# Nanobody Substitutions Against a Serine Kinase

The target is a serine kinase from Propionibacteriaceae.

Target sequence: MIPELSDHELTQALGRTPGRRERQAAGEVIWFDDDRVLLADLAVPGAGAGAVFDGLLDAAARVGHLTMVLDEPPVRAIVVDGALPGSRQAVAADGRAVLTLVLPRGFPAGAEIAAARLLADRLQ

Starting nanobody binder, numbered sequentially rather than by an antibody scheme: QLQLVESGGGLVQAGGSMRLSCAASGSISNYVMGWHRQAPGKQRELVAAILYGLTSYDDSVKGRFTISRDNTKNTVYLQMNSLKVEDTAVYYCARSDFMRPFDYYWGQGTQVTVSS

In silico complex, binder last:
Amino acid sequence: MIPELSDHELTQALGRTPGRRERQAAGEVIWFDDDRVLLADLAVPGAGAGAVFDGLLDAAARVGHLTMVLDEPPVRAIVVDGALPGSRQAVAADGRAVLTLVLPRGFPAGAEIAAARLLADRLQ
Amino acid sequence: QLQLVESGGGLVQAGGSMRLSCAASGSISNYVMGWHRQAPGKQRELVAAILYGLTSYDDSVKGRFTISRDNTKNTVYLQMNSLKVEDTAVYYCARSDFMRPFDYYWGQGTQVTVSS
């Protein structure tokens, strides 16, 4: 289940004003001009949120591109290279959800960190 | 065992169009799906990828190729327009596990040959 993120919250975190939004599959695509950001919950049936998050940590550790943003159990938040080539991925997880914002190029430096904190705030 | 089966390749004149399909034996909904290509004597390279509604393209194909997917049919497509001789390659469908984003499942490939 994905959280509702307001235009104000997204603008504050990402440094750009969001526009149109569309629900697609298990996620929401949010337009910033011509750029698209994905908001999704990656938790899957049969594999708990912890296993999904640990898998992302393992993948990121192998390539050395991992930033721990928050580690206040049960909530953890990280930034990794995105699964979509050329993107960055902010991830926050607890025992029930793995929330992610997938950011293409074109967002200010630090937007991915702020995004991770925004997602973590929704889990606390 | 996941299987990816590509189809739609063949011979086409430069400037022409072609559509590739990749049928998956399992769900693709929460995965990065992609097309890669390998020309003779070259390394396999990313062409296009899709994750939900987000897409990524190699600069050499941007504006000419379009990746799409139909989750109800577990199928990924690559529409290729304005084809050039340098697009000649074996095209491979790939699925990346979102939990292991650098581990790919590969199809067997389909040959695309663009003649001048």

All structures and binding effects described here are computed predictions, not measurements.

## Step 1

What follows from Leu51→Ile + Leu54→Ile + Phe98→Ile in the binder?

Prediction: The variant is predicted to bind worse than the starting design, which remains the incumbent. In CDR2, the original leucines share target Leu38 and Leu84, while Phe98 in CDR3 meets target Leu42, Ala83 and Gln89. The variant cannot be placed reliably on the target, and no single substitution can be blamed.

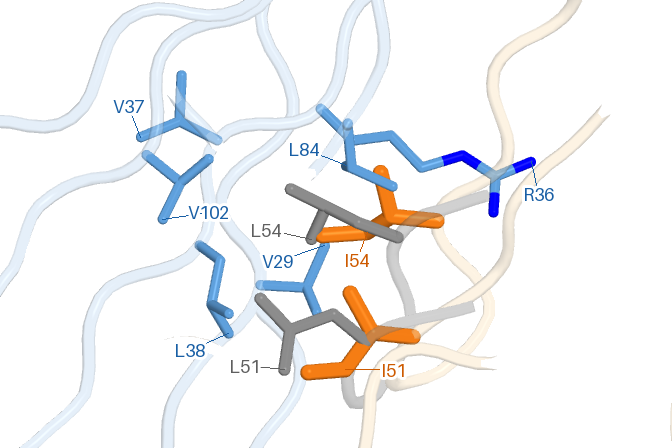
Leu51→Ile + Leu54→Ile, with old side chains gray, new ones orange, and target residues including Leu38 and Leu84 blue. Only one of the repeated predictions is pictured each time, with dashes for its possible hydrogen bonds; a bond that most other predictions lack is treated as absent in the text.

## Step 2

How does Val32→Ile + Tyr52→Lys compare with the incumbent?

Prediction: It scores below the incumbent and is dropped. Val32 in CDR1 rests on target Ala83, and Tyr52 in CDR2 on target Leu38. Added bulk or charge may disturb these nonpolar contacts, but the variant has no dependable pose to inspect.

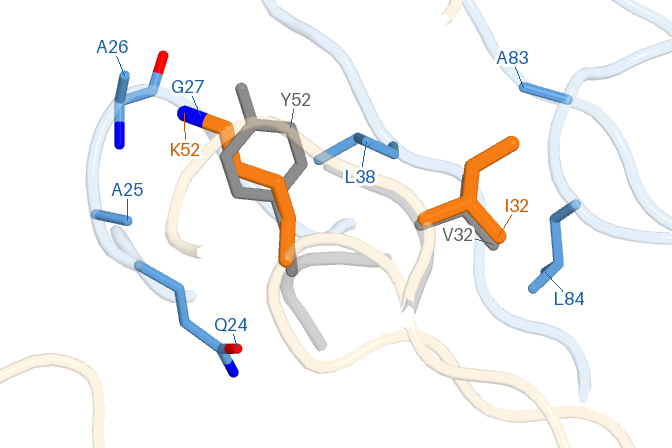
Val32→Ile + Tyr52→Lys, overlaid on the earlier design's pose, with target Leu38, Ala83 and Leu84.

## Step 3

What does Ile50→Val do in CDR2?

Prediction: Predicted binding is essentially unchanged, and the incumbent stays. Either side chain only grazes target Leu84, which may be why removing a carbon matters little. Binder Leu51 loses its contact with that same leucine at no evident cost.

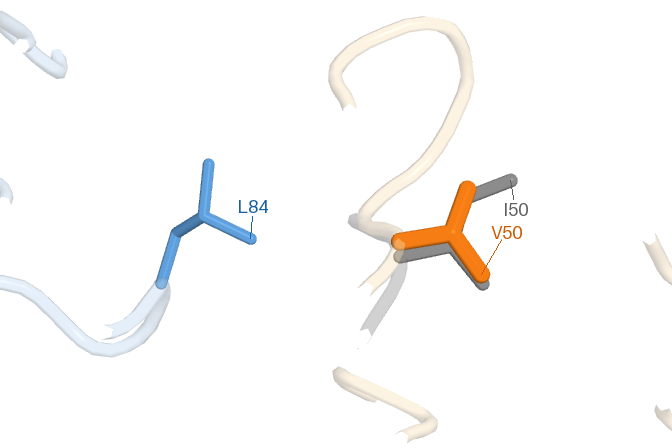
Ile50→Val beside target Leu84.

## Step 4

How does the complex respond to Tyr52→Asp?

Prediction: The substitution is predicted to destabilize the complex and is not kept. Tyrosine lies against target Leu38, whereas the aspartate variant finds no trustworthy pose. A short, charged side chain is probably a poor partner for that leucine.

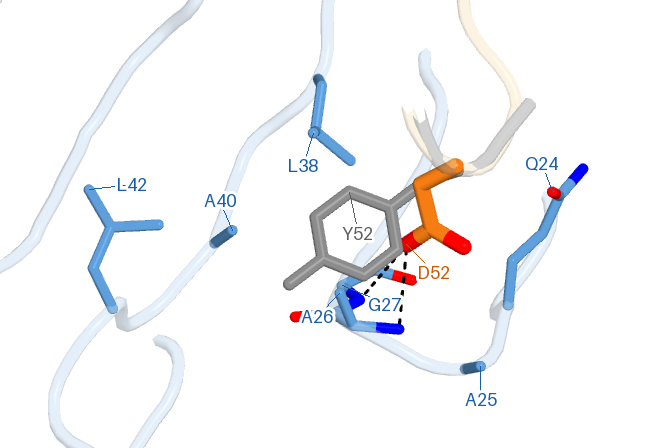
Tyr52→Asp with target Gln24, Ala26 and Leu38.

## Step 5

What about the opposite charge, Tyr52→Arg?

Prediction: This is also a predicted loss, so Tyr52 stays. Again, the binder's placement is uncertain. Since both charges fare worse, the likelier problem is removal of the aromatic ring from target Leu38, rather than the sign of the charge.

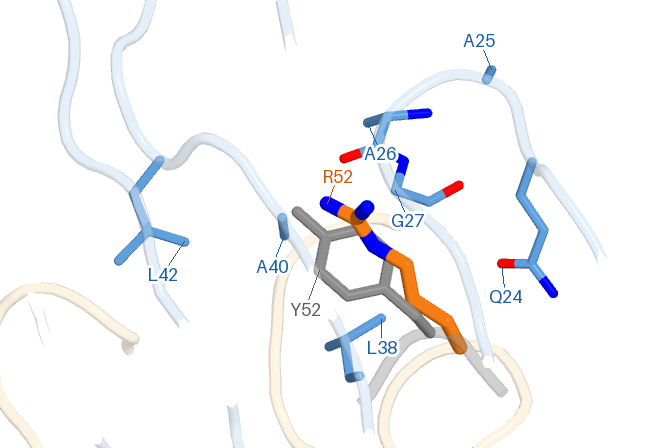
Tyr52→Arg with target Gln24, Ala26 and Leu38.

## Step 6

Where does Leu54→Met rank?

Prediction: It scores about level with the incumbent, which is retained. Methionine preserves leucine's contacts with target Arg36, Leu38, Leu84 and Val102 but misses Val29. A few contacts elsewhere lapse, including binder Gly53's hydrogen bond to target Gln24. A flexible hydrophobic chain of similar size seems an adequate substitute.

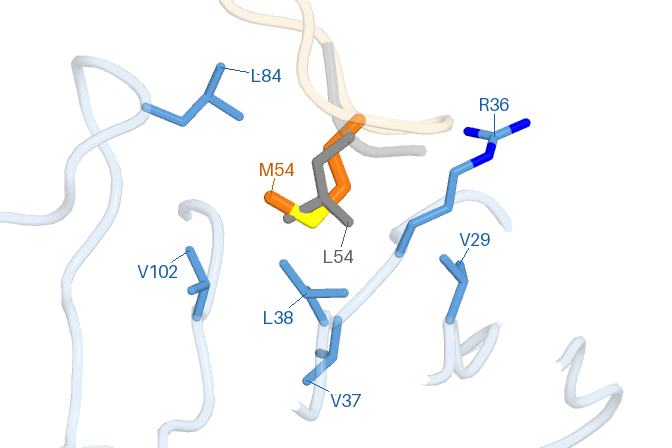
Leu54→Met among target Val29, Arg36, Leu38 and Val102.

## Step 7

What is the effect of Gly53→Glu + Phe98→Ile?

Prediction: The pair is predicted to boost binding and becomes the incumbent. Gly53's backbone hydrogen bonds to target Gln24 and Arg36 give way to glutamate packing against target Val29. Ile98 keeps target Leu42, loses target Ala83, and replaces packing on target Gln89 with a backbone hydrogen bond. Target Leu84 gains binder Val32 as a partner and loses binder Leu51. The new bond may help anchor CDR3, but either substitution could be responsible.

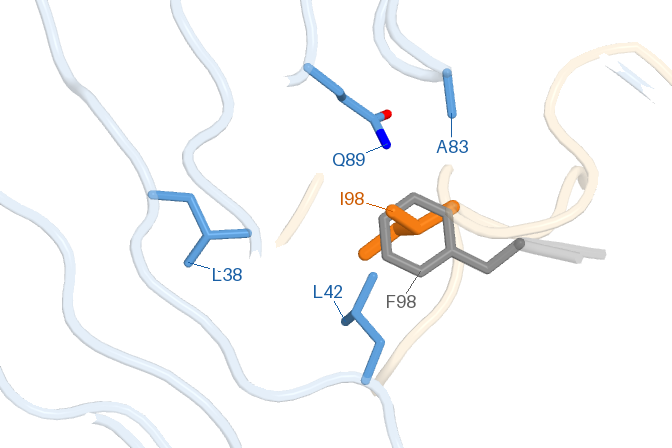
Phe98→Ile with target Leu38, Leu42, Ala83 and Gln89.

## Step 8

What comes of adding a hydroxyl in CDR3 through Phe102→Tyr?

Prediction: A large predicted gain makes this the new incumbent. Phenylalanine lies against target Ala59, Val63 and Asp81. Tyrosine keeps the first two contacts, adds target Ala60 and hydrogen-bonds to the backbone of target Asp81. It probably suits this site because its ring covers nonpolar surface while its hydroxyl reaches a polar partner.

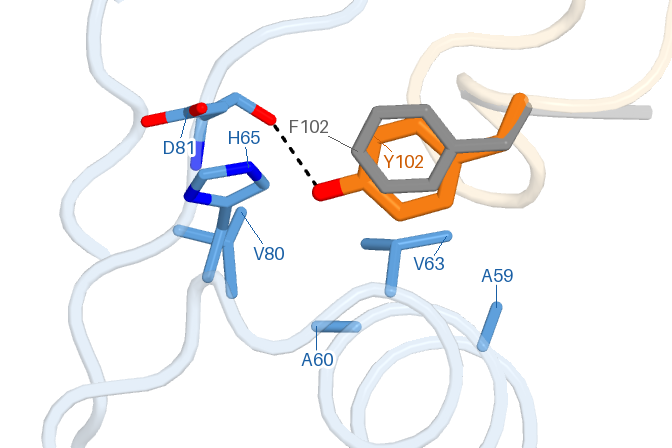
Phe102→Tyr with target Ala59, Ala60, Val63 and Asp81.

## Step 9

How does Glu53→Thr + Met99→Val + Pro101→Val fare?

Prediction: It scores far below the incumbent and is discarded. Thr53 lacks the hydrogen bond that Glu53 now makes to target Gln24. Met99 reaches target Leu42, Val52, Leu56 and Val98, of which valine keeps only Val52. Pro101 sits on target Leu56 and Ala83, while its replacement hardly touches the target. Binder Ile98 and Tyr102 also lose their hydrogen bonds, suggesting that the combination unsettles CDR3.

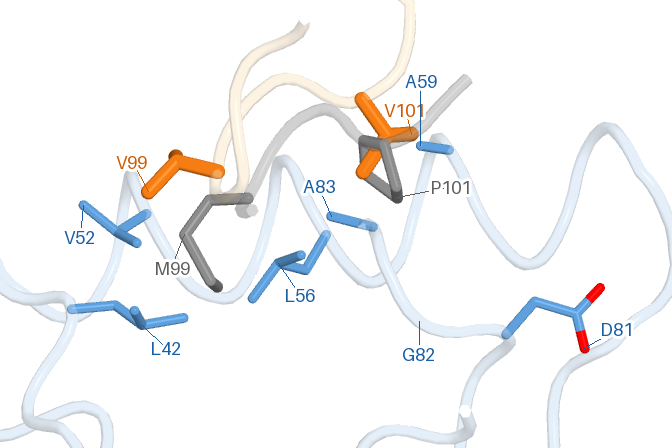
Met99→Val + Pro101→Val with target Leu42, Val52, Leu56 and Ala83.

## Step 10

What happens with Glu53→Gly + Met99→Val?

Prediction: The pair is predicted to diminish binding, so the incumbent stands. Gly53 makes backbone hydrogen bonds to target Gln24 and Arg36. Val99 holds target Leu42 and Val52 but loses Leu56 and Val98, and binder Ile98's hydrogen bond disappears. Retaining Pro101 and the Tyr102 bond may explain why the loss is milder than in step 9.

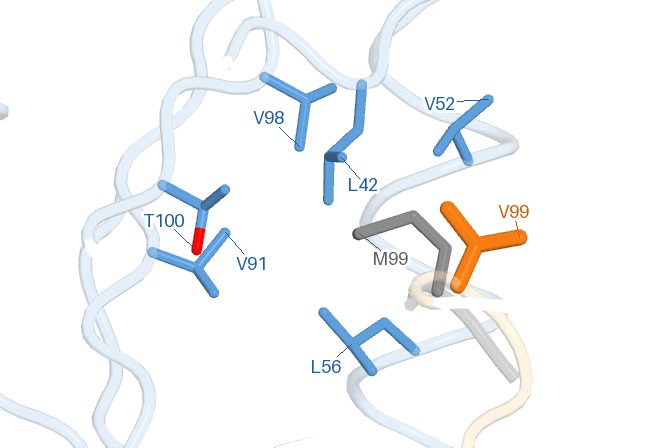
Met99→Val with target Leu42, Val52, Leu56 and Val98.

## Step 11

What results from Thr55→Ser + Met99→Ser + Tyr102→Phe?

Prediction: The variant is predicted to bind far worse and is set aside. Binder position 55 only brushes target Leu84 either way, and Ser99 retains little of methionine's packing. Phe102 loses target Ala60 and the hydrogen bond to target Asp81. Step 8 makes the missing hydroxyl a likely contributor, though it is not isolated here.

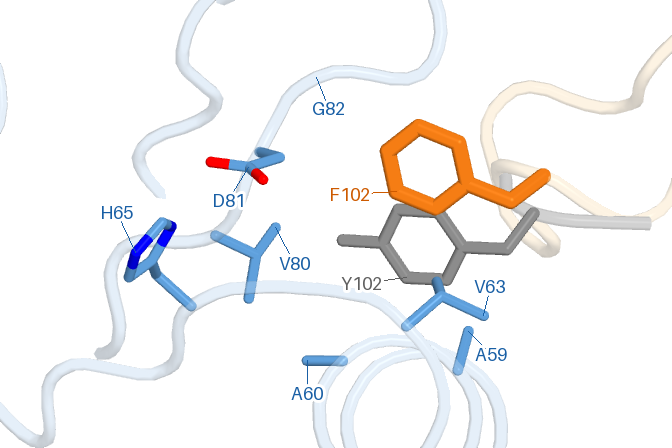
Tyr102→Phe with target Ala59, Ala60, Val63 and Asp81.

## Step 12

What does Leu51→Ile do on its own?

Prediction: It brings a large predicted loss and is not adopted. Leucine packs against target Leu38, which isoleucine only skims. Binder Val32 also loses target Leu84, and binder Glu53 its bond to target Gln24. Branching closer to the backbone may fit poorly in this incumbent's arrangement of loops.

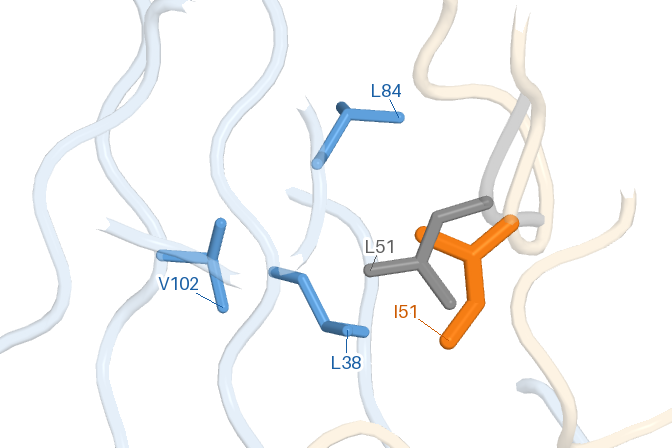
Leu51→Ile with target Leu38, Leu84 and Val102.

## Step 13

And Met99→Ser on its own?

Prediction: This variant is predicted to bind better and takes over as incumbent. Of methionine's partners, serine keeps only target Leu42. Binder Ile98 gains target Ala83, and binder Glu53 trades its bond to target Gln24 for packing on target Trp31. These contacts do not clearly explain the gain, but the result points further toward Tyr102→Phe as the trouble in step 11.

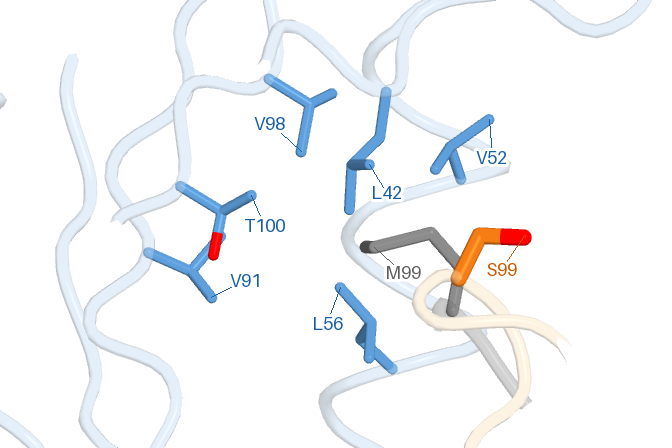
Met99→Ser with target Leu42, Val52, Leu56 and Val98.

## Step 14

How does Glu53→Val + Leu54→Phe affect the complex?

Prediction: The pair is predicted to destabilize it greatly, leaving the incumbent in place. Val53 removes a like-charge pairing with target Glu22, and Phe54 keeps leucine's partners except target Val29. However, the binder shifts: its Asp59 gains a salt bridge to target Arg105, while its Val32 loses target Ala83 and Leu84 and its Leu51 loses target Leu38. The bulkier ring may force this movement, although valine could contribute.

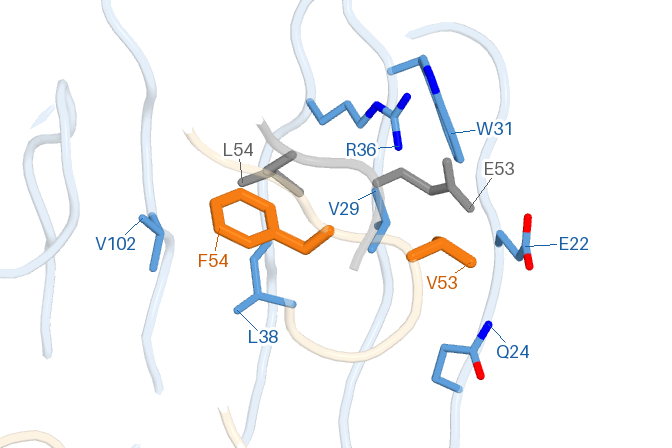
Glu53→Val + Leu54→Phe with target Glu22, Val29, Trp31 and Leu38.

## Step 15

Where does Ile50→Trp + Tyr102→Ala land?

Prediction: It scores far below the incumbent and is dropped. No reliable pose emerges. Alanine cannot supply tyrosine's ring or its hydrogen bond to target Asp81, and tryptophan may crowd a position that previously just grazes target Leu84.

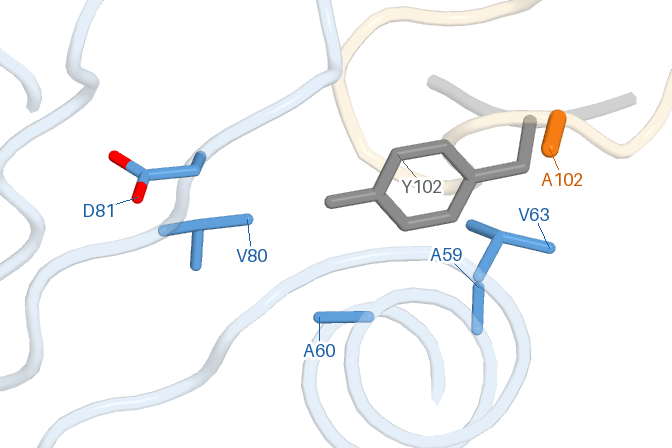
Tyr102→Ala with target Ala59, Ala60, Val63 and Asp81.

## Step 16

What follows from Ala49→Ile + Leu51→Trp?

Prediction: Binding is predicted to diminish sharply, and neither substitution is kept. In the incumbent, Ala49 meets target Pro85 and Leu51 meets target Leu38. Enlarging both may overfill the space, but the variant's pose is too uncertain to tell.

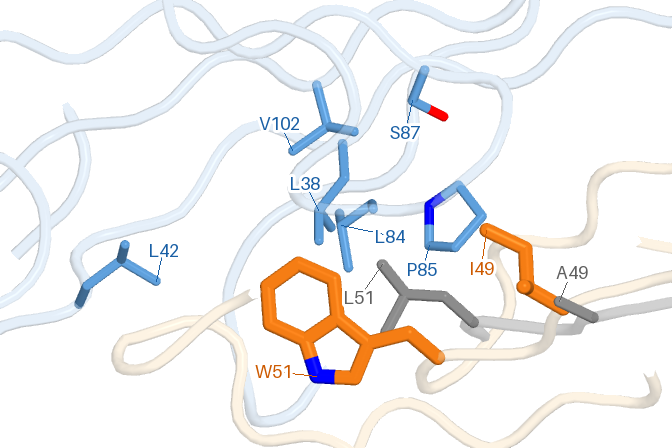
Ala49→Ile + Leu51→Trp with target Leu38, Leu84 and Pro85.

## Step 17

How does Leu51→Ile + Ser56→Gly + Ser99→Phe fare?

Prediction: It scores above the incumbent and replaces it. Where Ser99 touches only target Leu42, Phe99 spreads across target Ala40, Asp41, Leu42, Val98 and Thr100. Ile51 holds target Leu38 this time, while Gly56 gives up serine's packing on target Leu84 and its hydrogen bond to the backbone of target Pro85.

Elsewhere, binder Tyr52 gains a hydrogen bond to the backbone of target Ala26, and binder Asp59 a salt bridge to target Arg105. Binder Ala49 moves from target Pro85 to Leu84, and binder Val32 and Ile98 shed some packing. The ring's broad contact plausibly outweighs the losses, but no substitution is isolated. The contrast with step 12 suggests that Ile51's effect depends on its surroundings.

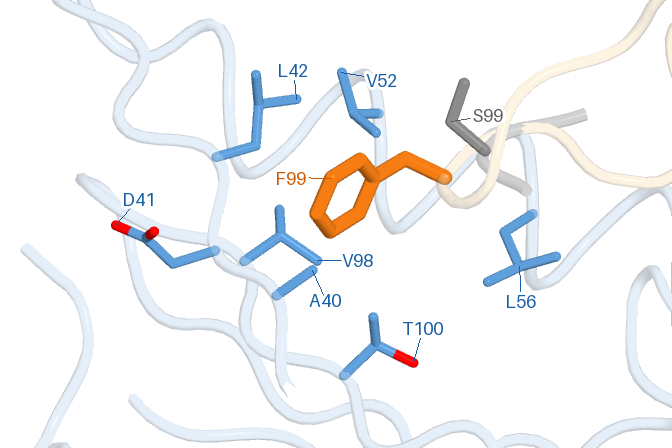
Ser99→Phe with target Ala40, Asp41, Leu42, Val98 and Thr100.

## Step 18

What does Ala49→Ile do alone?

Prediction: The variant is predicted to bind much worse, so Ala49 stays. Alanine sits against target Leu84, and with isoleucine the binder has no dependable placement. Together with step 16, this suggests little room for a larger side chain.

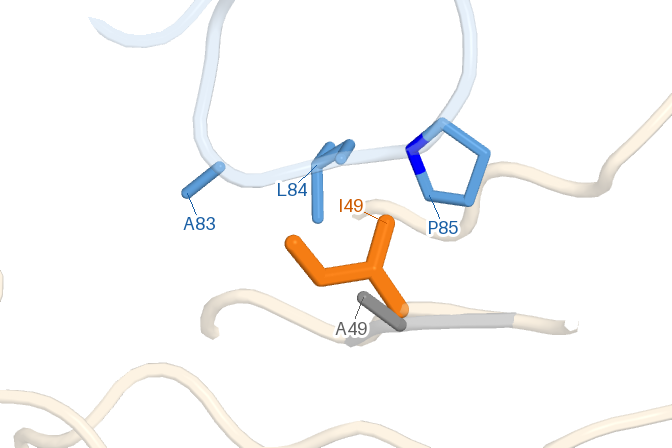
Ala49→Ile, overlaid on the earlier design's pose, with target Ala83, Leu84 and Pro85.

## Step 19

What is the effect of Ile50→Leu + Arg100→Lys?

Prediction: Predicted binding stays about the same, and the incumbent is retained. Leu50, like isoleucine, only brushes target Leu84. Arg100 grazes target Val52, and lysine finds no consistent partner. Both positions appear peripheral enough to accept conservative changes.

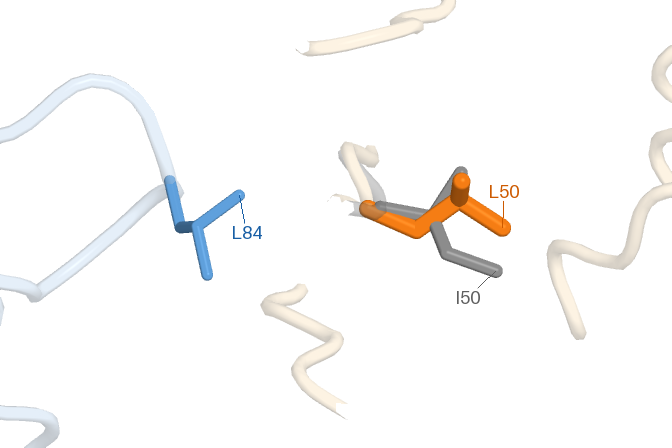
Ile50→Leu beside target Leu84.

## The final design and what the target wants

The best design is the incumbent from step 17: QLQLVESGGGLVQAGGSMRLSCAASGSISNYVMGWHRQAPGKQRELVAAIIYELTGYDDSVKGRFTISRDNTKNTVYLQMNSLKVEDTAVYYCARSDIFRPYDYYWGQGTQVTVSS

It carries Leu51→Ile + Gly53→Glu + Ser56→Gly + Phe98→Ile + Met99→Phe + Phe102→Tyr. It is predicted to bind far better than the start, and its interface is modelled with confidence.

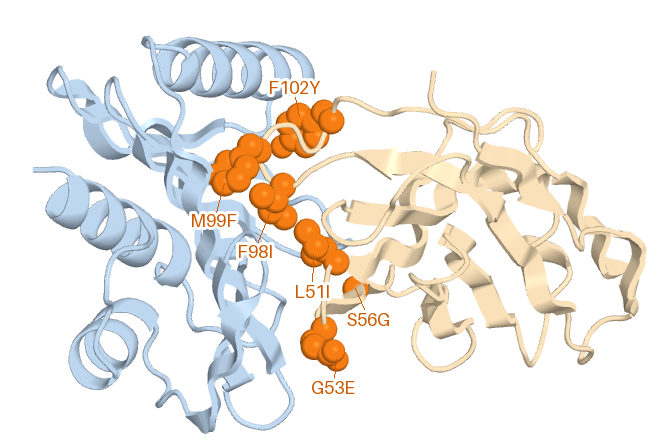
The final complex, with the target pale blue, the binder pale orange, and side chains that differ from the start as orange spheres.

In the binder's CDR3, the predictions most clearly favor Tyr102, with its ring against target Ala59 and Ala60 and its hydrogen bond to the backbone of target Asp81. Alongside it, Pro101 covers target Leu56 and Ala83, and Ile98 bonds through its backbone to target Gln89. Position 99 follows no simple size rule: serine scores above methionine, while the best design lays phenylalanine across the target strands around Leu42 and Val98.

In CDR2, they favor a small residue at 49, tyrosine at 52, and leucine or methionine at 54, gathered around target Leu38 and Leu84. Position 51 appears to need an aliphatic side chain that stays against target Leu38, which isoleucine manages only in some settings. Glu53 is accommodated against target Trp31 despite the nearby negative charge of target Glu22. Binder Val32, Leu46 and Asp59 complete the interface at target Ala83, Pro85 and Arg105, respectively.

The predictions argue against charge at binder position 52, bulk at 49 and loss of the hydroxyl at 102. On weaker evidence from combined substitutions, they also disfavor valine at 99 or 101 and large aromatic rings at 50, 51 or 54.